# Fitting a nanobody to the surface of RuvC

A surface that mixes nonpolar side chains, exposed backbone and charged groups poses a chemical problem: a binder must cover the greasy parts while compensating any polar group it strips of water. Such a site, largely helical with adjoining loops, was the target here, on the crossover junction endodeoxyribonuclease RuvC from candidate-phylum bacteria.

Target sequence: MVILGIDPGTATTGYGVVETTPKLTWAAHGTIDTPKNKPAKDRLLLLEQGLRQLFKKYRPDLLCVERLYFFKNAKTALPVSEAKGVVLLVAAHTNVSLREFTPLQAKMAVTGYGKAQKIQVQRMVQQILGLTALPRPDDAADALALAIAGSVLTRSGK

Starting nanobody: ELQLVESGGGLVQAGGSLTVSCAASGRTSSIIAWGWSRQAPGKERELVAGIFRGRYILYADSVKGRFTISRDNAKNTLYLQMNSLKPEDTAMYYCAAAELNPDDDGDHEGVQYWGQGTQVTVSG

Here is the predicted structure of the unmutated complex.
């Protein structure tokens, strides 16, 4: 099973790809970056194109995204919501199953501690996936954490 | 219900060693993460060591090479062997377990269980 984690943003969207069989392994991580000086419609189009390339390359069975809490993210809520809308639309076009996780759920799934520090989450992502260095940048590390959460929180029959 | 009980804390001289234990009872088969956190007075609780999915081990940088986490599945007991103890290791040590249960709607929050804590005091 191939799981794609997405940490959406208009300027930078993080992605992480893992395979669950025969064991949980890293496949890829990185970012989709869009120029800050372009109109929002053009940036969202570039995001859509980048997402379609990821779906074509990795053919994910599951897409995992962060659940938004608008009142805690008021400064970034609209841009993140717009980017997440593009992610949802691409998932619908490709018929990929979708799962949403809160930051608490992702931290719990990766470290067993809902108040884990960012560095602790990144170190556990590194160890779980067998990476030689901490996953970078932070948005890609967050996306890998979401993909790992998908591997432990999702089960058939539900 | 899952219950966690710590034991083995005490007073130790700097450079000494101590083992703390955490006995688990009740529903233990659903634990996906099991570990130790600590809280010094006036500080936030921090993860010290953990075992994820029965095999991935993490240590905080401050304890790496000095502390060893292990588990005995037959006794449902988690251990933290602490060597080369320093005064800055003085804290209340908490056993914690995470149970991630996706039964409800697939959107279930994880549940975290805590023990009562055991005090470790390092003098000198």
């Amino acid at each position: 099973m191939v799981i794609l984690g997405i940490d959406p943003g208009t300027a930078t969207t993080g992605y992480g790809v893992v395979e669950t069989t025969p064991k949980l392994t890293w496949a890829a991580h990185g970012t989709i970056d869009t120029p800050k000086n372009k109109p929002a419609k053009d940036r969202l189009l570039l995001l859509e194109q980048g997402l379609r390339q990821l779906f074509k390359k990795y053919r994910p069975d599951l897409l995992c995204v962060e659940r938004l809490y608008f009142f805690k993210n008021a400064k970034t809520a609209l841009p993140v919501s717009e980017a997440k809308g593009v992610v949802l639309l691409v998932a619908a076009h490709t018929n990929v199953s979708l799962r949403e996780f809160t930051p608490l759920q992702a931290k719990m799934a990766v470290t067993g501690y809902g108040k884990a520090q960012k560095i602790q989450v990144q170190r556990m992502v590194q160890q779980i996936l067998g990476l030689t260095a901490l996953p970078r940048p932070d948005d890609a590390a967050d996306a890998l954490a979401l993909a790992i959460a998908g591997s432990v929180l999702t089960r058939s029959g539900k | 219900e899952l219950q966690l009980v710590e034991s083995g804390g005490g007073l130790v001289q700097a450079g000494g060693s101590l083992t703390v234990s955490c006995a688990a009872s009740g529903r233990t088969s659903s634990i996906i993460a099991w570990g130790w956190s600590r809280q010094a007075p006036g500080k936030e609780r921090e993860l010290v060591a953990g075992i994820f999915r029965g095999r991935y081990i993490l240590y905080a940088d401050s304890v790496k090479g000095r502390f060893t986490i292990s588990r005995d599945n037959a006794k449902n007991t988690l251990y933290l062997q602490m060597n080369s103890l320093k005064p800055e290791d003085t804290a209340m040590y908490y056993c914690a377990a995470a149970e991630l249960n996706p039964d409800d709607d697939g959107d279930h929050e994880g549940v975290q269980y805590w023990g009562q804590g055991t005090q470790v005091t390092v003098s000198g």

All structures and outcomes below were computed, and none was measured. Residues were numbered sequentially along each chain, without an antibody numbering scheme.

## I32Y/D105N/H108Y

In the starting binder, I32Y/D105N/H108Y greatly boosted predicted binding, and this mutant became the running best. In CDR1, Ile32 had only grazed the target, whereas Tyr32 hydrogen-bonded to the backbone of target Met108 and lay against Ala109 and Val152. In CDR3, His108 had made a backbone hydrogen bond to target Gln105. Tyr108 instead paired backbone to backbone with target Leu153 and rested on that residue and Arg155. Binder Asn105 made little contact.

The pose shifted, and binder Asp107 gained a salt bridge to target Arg99. Both rings plausibly helped by covering nonpolar surface, but their contributions could not be separated.

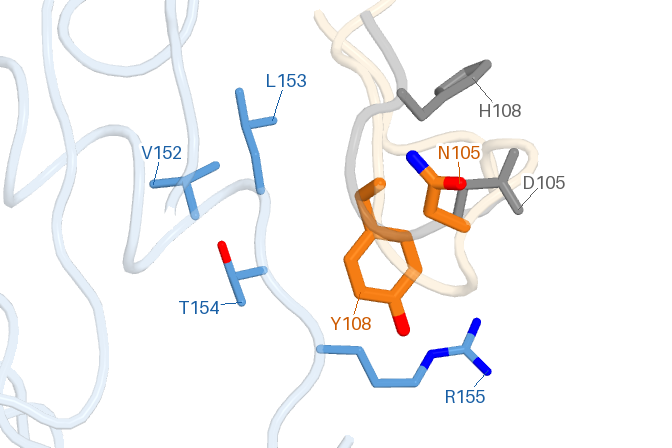
H108Y and D105N near target Val152 to Arg155, with the old binder laid onto the new pose, old side chains gray, new ones orange and target residues blue. Here and below, any dashes link polar atoms that lie close in one sampled model; the text goes by what most predictions agree on, which may be fewer bonds.

## Y108F

Against RuvC, the Y108F variant was predicted to be a far worse binder than the running best. Phe108 lost the backbone pairing with target Leu153 and settled among Phe101, Gln105, Ala109, Ala149 and Leu153. The salt bridge to target Arg99 also disappeared. The cost probably lay in this rearrangement of CDR3, since the lost pairing had not involved the tyrosine hydroxyl.

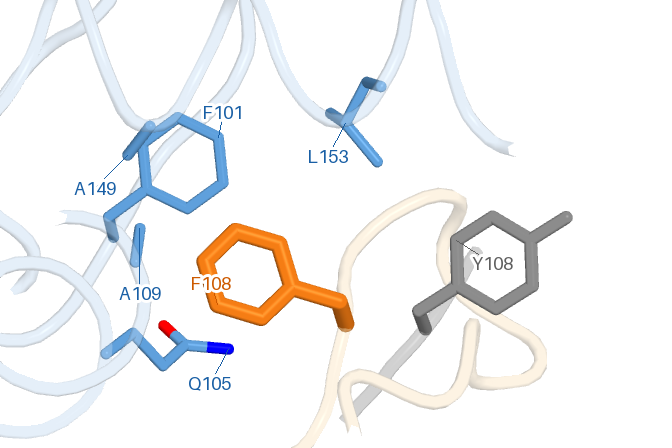
Y108F overlaid near target Phe101, Gln105, Ala109, Ala149 and Leu153.

## R53L/G106P/Y108F

The bottom line on R53L/G106P/Y108F was much poorer predicted binding. In CDR2, Leu53 lost the arginine's faint contacts. In CDR3, Pro106 gave up the glycine's backbone hydrogen bond to target Arg155, and Phe108 again failed to pair with target Leu153. The pose shifted. Proline may have constrained the loop, but Y108F alone had already produced a large loss.

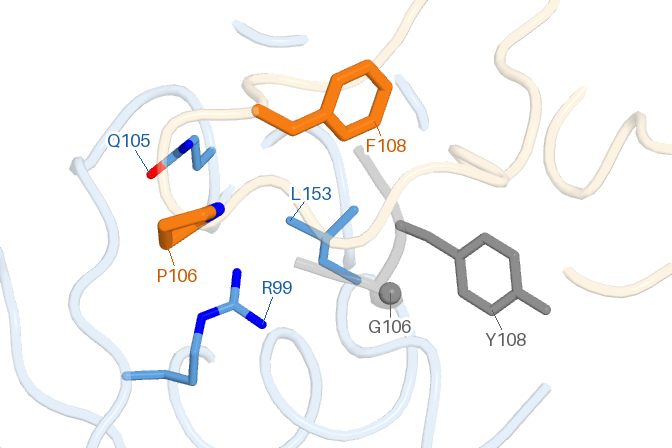
Y108F and G106P overlaid near target Arg99, Gln105 and Leu153.

## Y32R/L100I/Y108E

When Y32R/L100I/Y108E was introduced, modelled binding weakened sharply. The nanobody took a different pose, in which its Arg32 had no steady partner, its Ile100 met target Met108, and its Glu108 formed a salt bridge with target Lys115. Trading both aromatic rings for charges probably suited their largely nonpolar patch poorly, though no single replacement could be blamed.

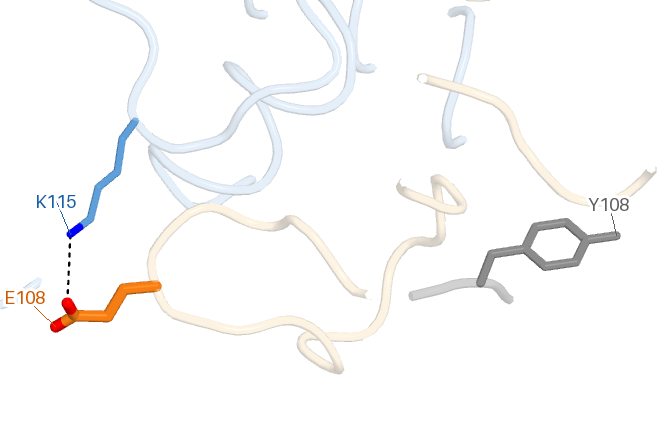
Y108E overlaid near target Lys115.

## Y56W/I57R/E109I

In this binder, Y56W/I57R/E109I did not appreciably alter predicted binding, and it was not kept. In CDR2, Trp56 covered target Gln127 and Ile128 as tyrosine had, adding a hydrogen bond to the Gln127 backbone, while Arg57 preserved an existing backbone bond. Binder position 109 merely brushed target Leu153 either way.

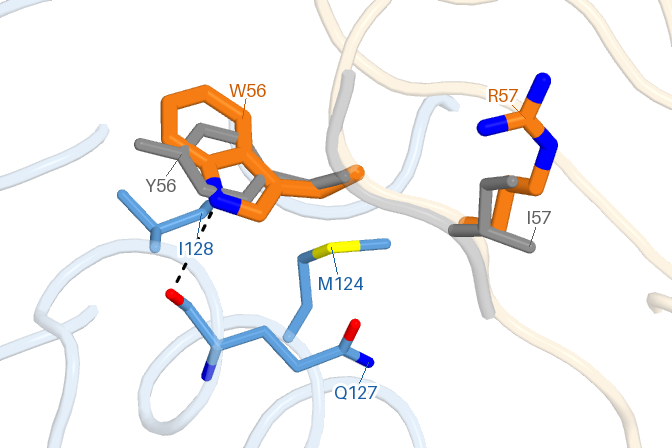
Y56W and I57R beside target Met124, Gln127 and Ile128.

## Y56V/G106E/Q112M

The Y56V/G106E/Q112M variant was computed to be a far worse binder than the running best. It could not be placed reliably on the target, so its contacts were unknown. Previously, binder Tyr56 had covered target Gln127 and Ile128, binder Gly106 had bonded to target Arg155, and binder Gln112 to the backbone of target Gly112. Disturbing any of these might have mattered.

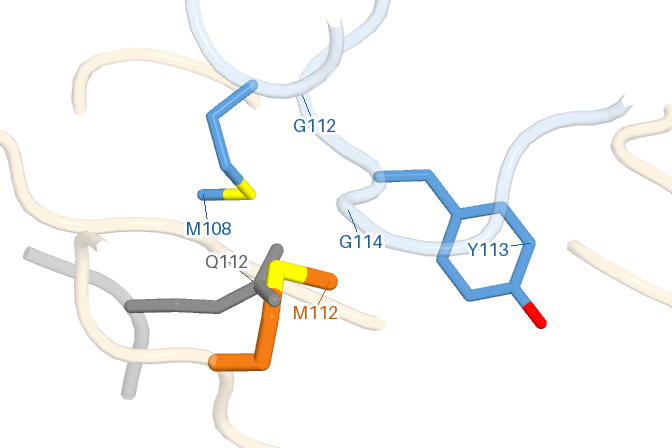
Q112M with target Met108, Gly112, Tyr113 and Gly114.

## Q112V

For Q112V alone, the verdict was much poorer predicted binding. Val112 in CDR3 still touched target Met108, but lost the glutamine's contact with Tyr113 and its hydrogen bond to the Gly112 backbone. This target loop apparently called for reach and a polar tip, and valine offered neither.

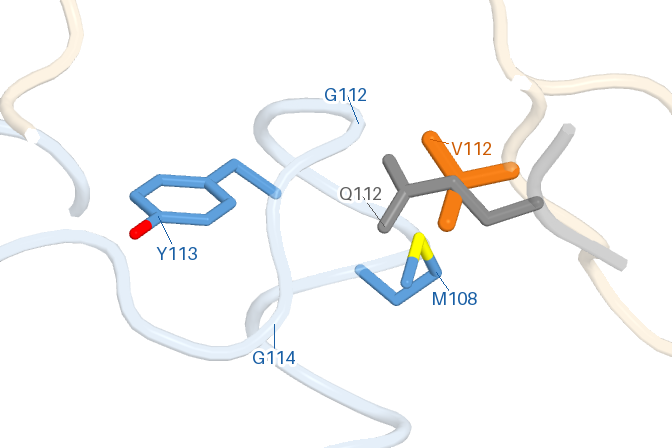
Q112V with target Met108, Gly112, Tyr113 and Gly114.

## G110F

With G110F introduced, predicted binding improved, giving a new running best. Gly110 in CDR3 had scarcely reached the target, whereas Phe110 pressed against target Met108, Ala109 and Leu153. Burying this hydrophobic patch likely outweighed the loss of backbone hydrogen bonds from framework Arg45 and Leu47.

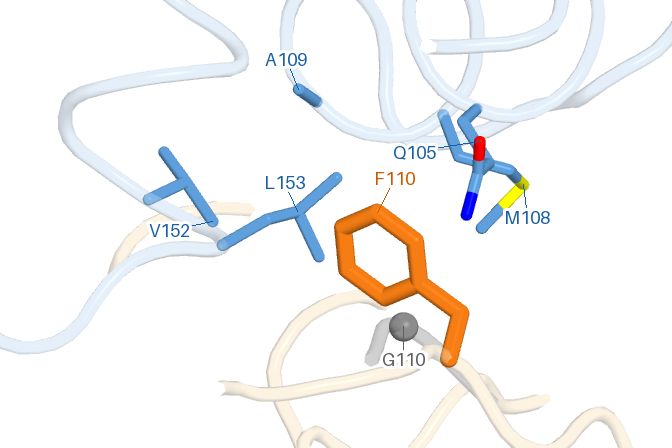
G110F among target Gln105, Met108, Ala109, Val152 and Leu153.

## F52V

In this binder, F52V boosted predicted binding and was carried forward. Val52 in CDR2 kept contact with target Val110, Thr111 and Met124 while giving up Gly112 and Ile128. Binder Arg53 now met target Ile128, and the backbone bonds from framework Arg45 and Leu47 to target Tyr113 and Gln120 returned. The smaller side chain may have let the surrounding surface seat more comfortably.

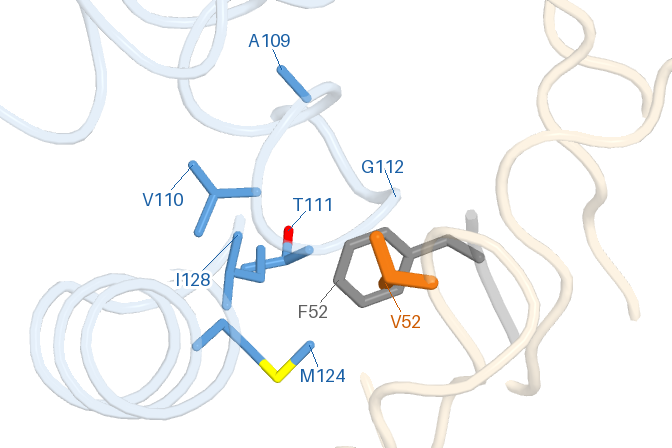
F52V with target Ala109 to Gly112, Met124 and Ile128.

## L58V

Against RuvC, the L58V variant was predicted to be about as good as the running best, which stayed unchanged. Shortening this CDR2 side chain removed contact with target Thr111 but preserved Gln120 and Met124, which apparently sufficed.

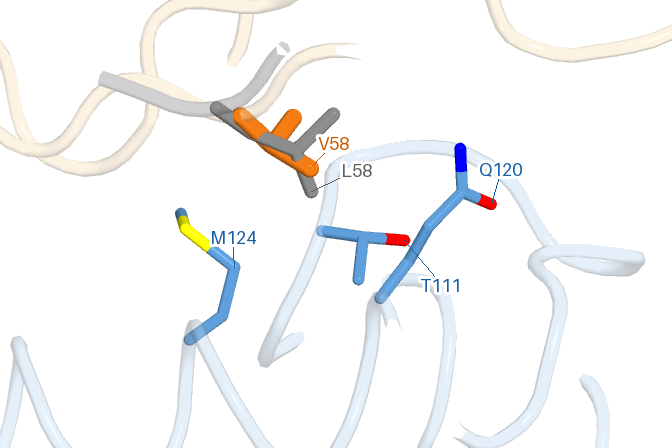
L58V beside target Thr111, Gln120 and Met124.

## R53Q

The bottom line on R53Q was essentially unaffected predicted binding, so arginine stayed. Binder Gln53 lost contact with target Ile128 and only skimmed Val152, while binder Tyr108 picked up target Thr154 and Lys158. The positive charge at binder position 53 seemed dispensable.

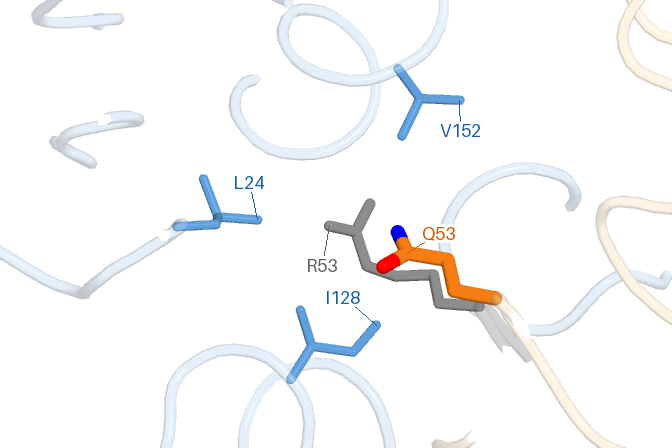
R53Q near target Leu24, Ile128 and Val152.

## N105D

When N105D restored the starting residue, modelled binding stayed about the same, and binder Asn105 was retained. Neither side chain held a steady target contact. This suggested that the first mutant's gain had come from one or both tyrosines.

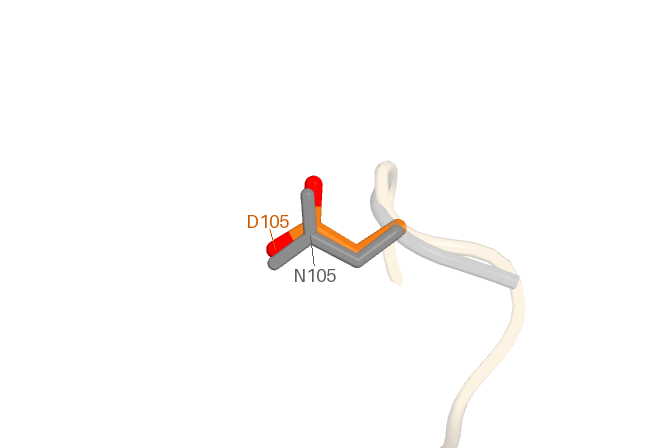
N105D, with no target residue close enough to draw.

## A98S

In this binder, A98S left predicted binding much as it was and was not adopted. Alanine and serine at this CDR3 position both just grazed target Met108, and the added hydroxyl found no target partner.

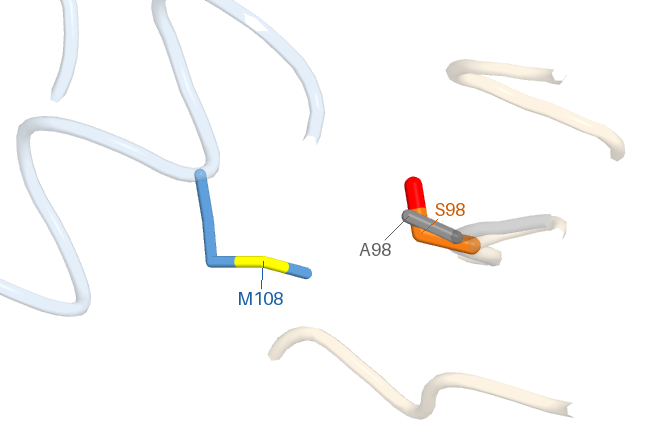
A98S near target Met108.

## I57R

The I57R variant was computed to bind about as well as the running best and was set aside. Both binder residues hydrogen-bonded to target Gln127 through their backbone, which probably explained why the added charge mattered little.

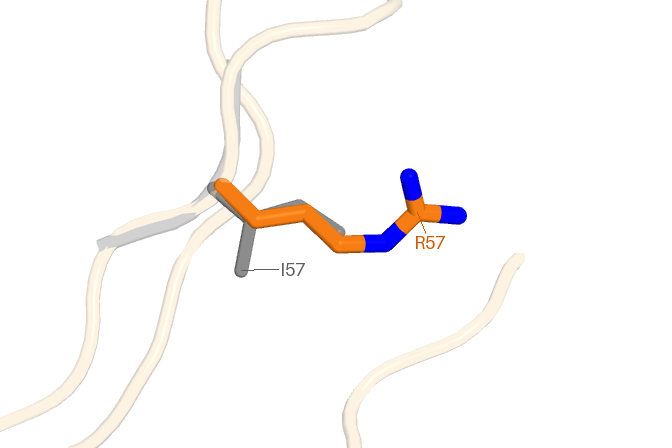
I57R, with no target residue near enough to show.

## I57N

For I57N, the result was no real change in predicted binding, so isoleucine remained. The backbone bond to target Gln127 survived again. Neighbouring binder Leu58 lost contact with target Gln120, at no evident cost.

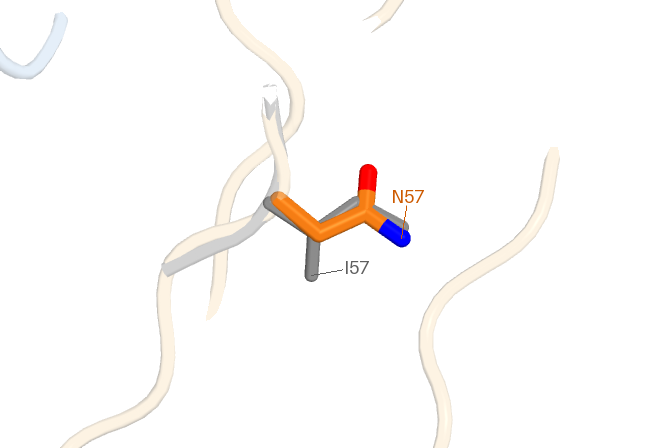
I57N, with no target residue within drawing range.

## R53L/N101R/N105S

Once R53L/N101R/N105S was introduced, predicted binding weakened, and the running best stood. Binder Leu53 leaned on target Arg155, whereas the arginine had met Ile128. Binder positions 101 and 105 had no steady contacts before or after. Binder Asp107 lost its packing against target Arg99 and its hydrogen bond to the Arg155 backbone. That may have hurt, but other contacts were gained, leaving the cause uncertain.

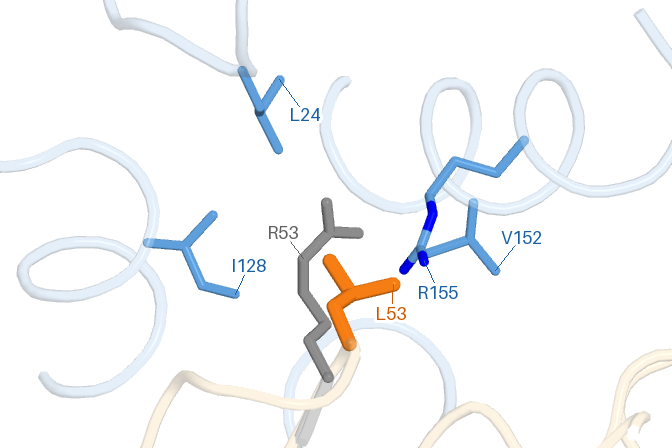
R53L with target Leu24, Ile128, Val152 and Arg155.

## Y108M

In this binder, Y108M did not noticeably alter predicted binding, and tyrosine was kept. Binder Met108 preserved the backbone pairing with target Leu153 and lay along Leu153 and Arg155. In this background, then, neither ring nor hydroxyl seemed essential, provided the loop held its arrangement.

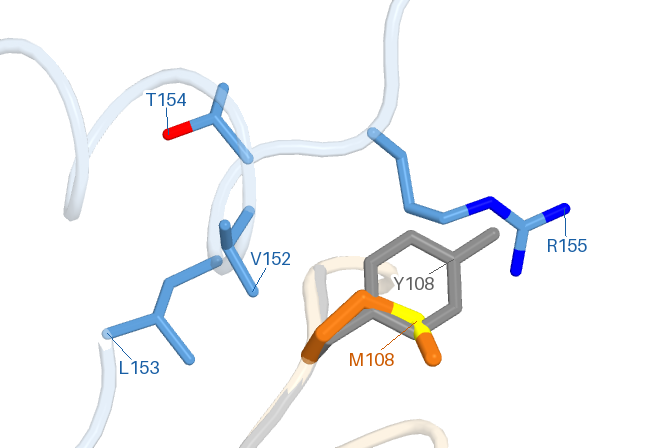
Y108M beside target Val152, Leu153, Thr154 and Arg155.

## The resulting design

The best design overall carried I32Y/F52V/D105N/H108Y/G110F. It was predicted to bind far better than the start, with a confidently modelled interface.

Final sequence: ELQLVESGGGLVQAGGSLTVSCAASGRTSSIYAWGWSRQAPGKERELVAGIVRGRYILYADSVKGRFTISRDNAKNTLYLQMNSLKPEDTAMYYCAAAELNPDDNGDYEFVQYWGQGTQVTVSG

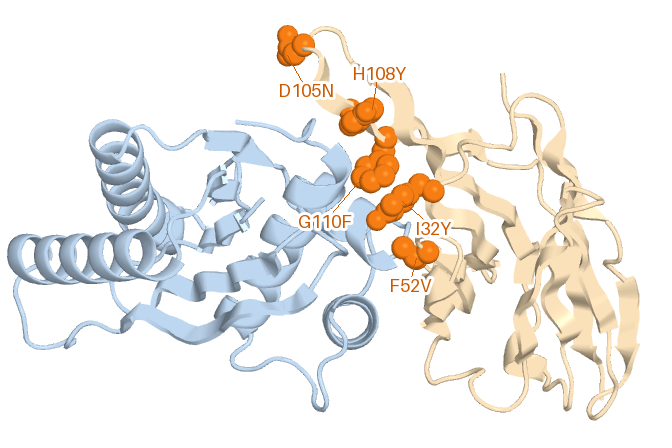
The whole final complex, with the target pale blue, the binder pale orange and side chains that differ from the start as orange spheres.

## What this target wants from a binder

The predictions favored hydrophobic cover over target Met108, Ala109, Val152 and Leu153, supplied by binder Tyr32 and Phe110. They also favored hydrogen bonds to exposed target backbone, from the side chains of binder Tyr32 and Gln112 and from the main chain at binder position 108, where tyrosine or methionine served. At binder position 52, compact valine fared better than phenylalanine.

Around this core, binder Tyr56 and Leu58 lay on the helical surface from target Gln120 to Ile128, and framework Leu47 and Trp114 met target Tyr113. Binder Asp61 and Asp107 formed salt bridges with target Arg123 and Arg99, respectively, though neither aspartate was varied. Binder positions 57, 58, 98 and 105 tolerated the single replacements tried, and position 53 accepted glutamine.

The predictions argued against valine at binder position 112, phenylalanine at 108 and, less certainly, charges at 32 and 108. More broadly, they disfavored changes that loosened CDR3's hold on target Arg99 and the stretch from Leu153 to Arg155.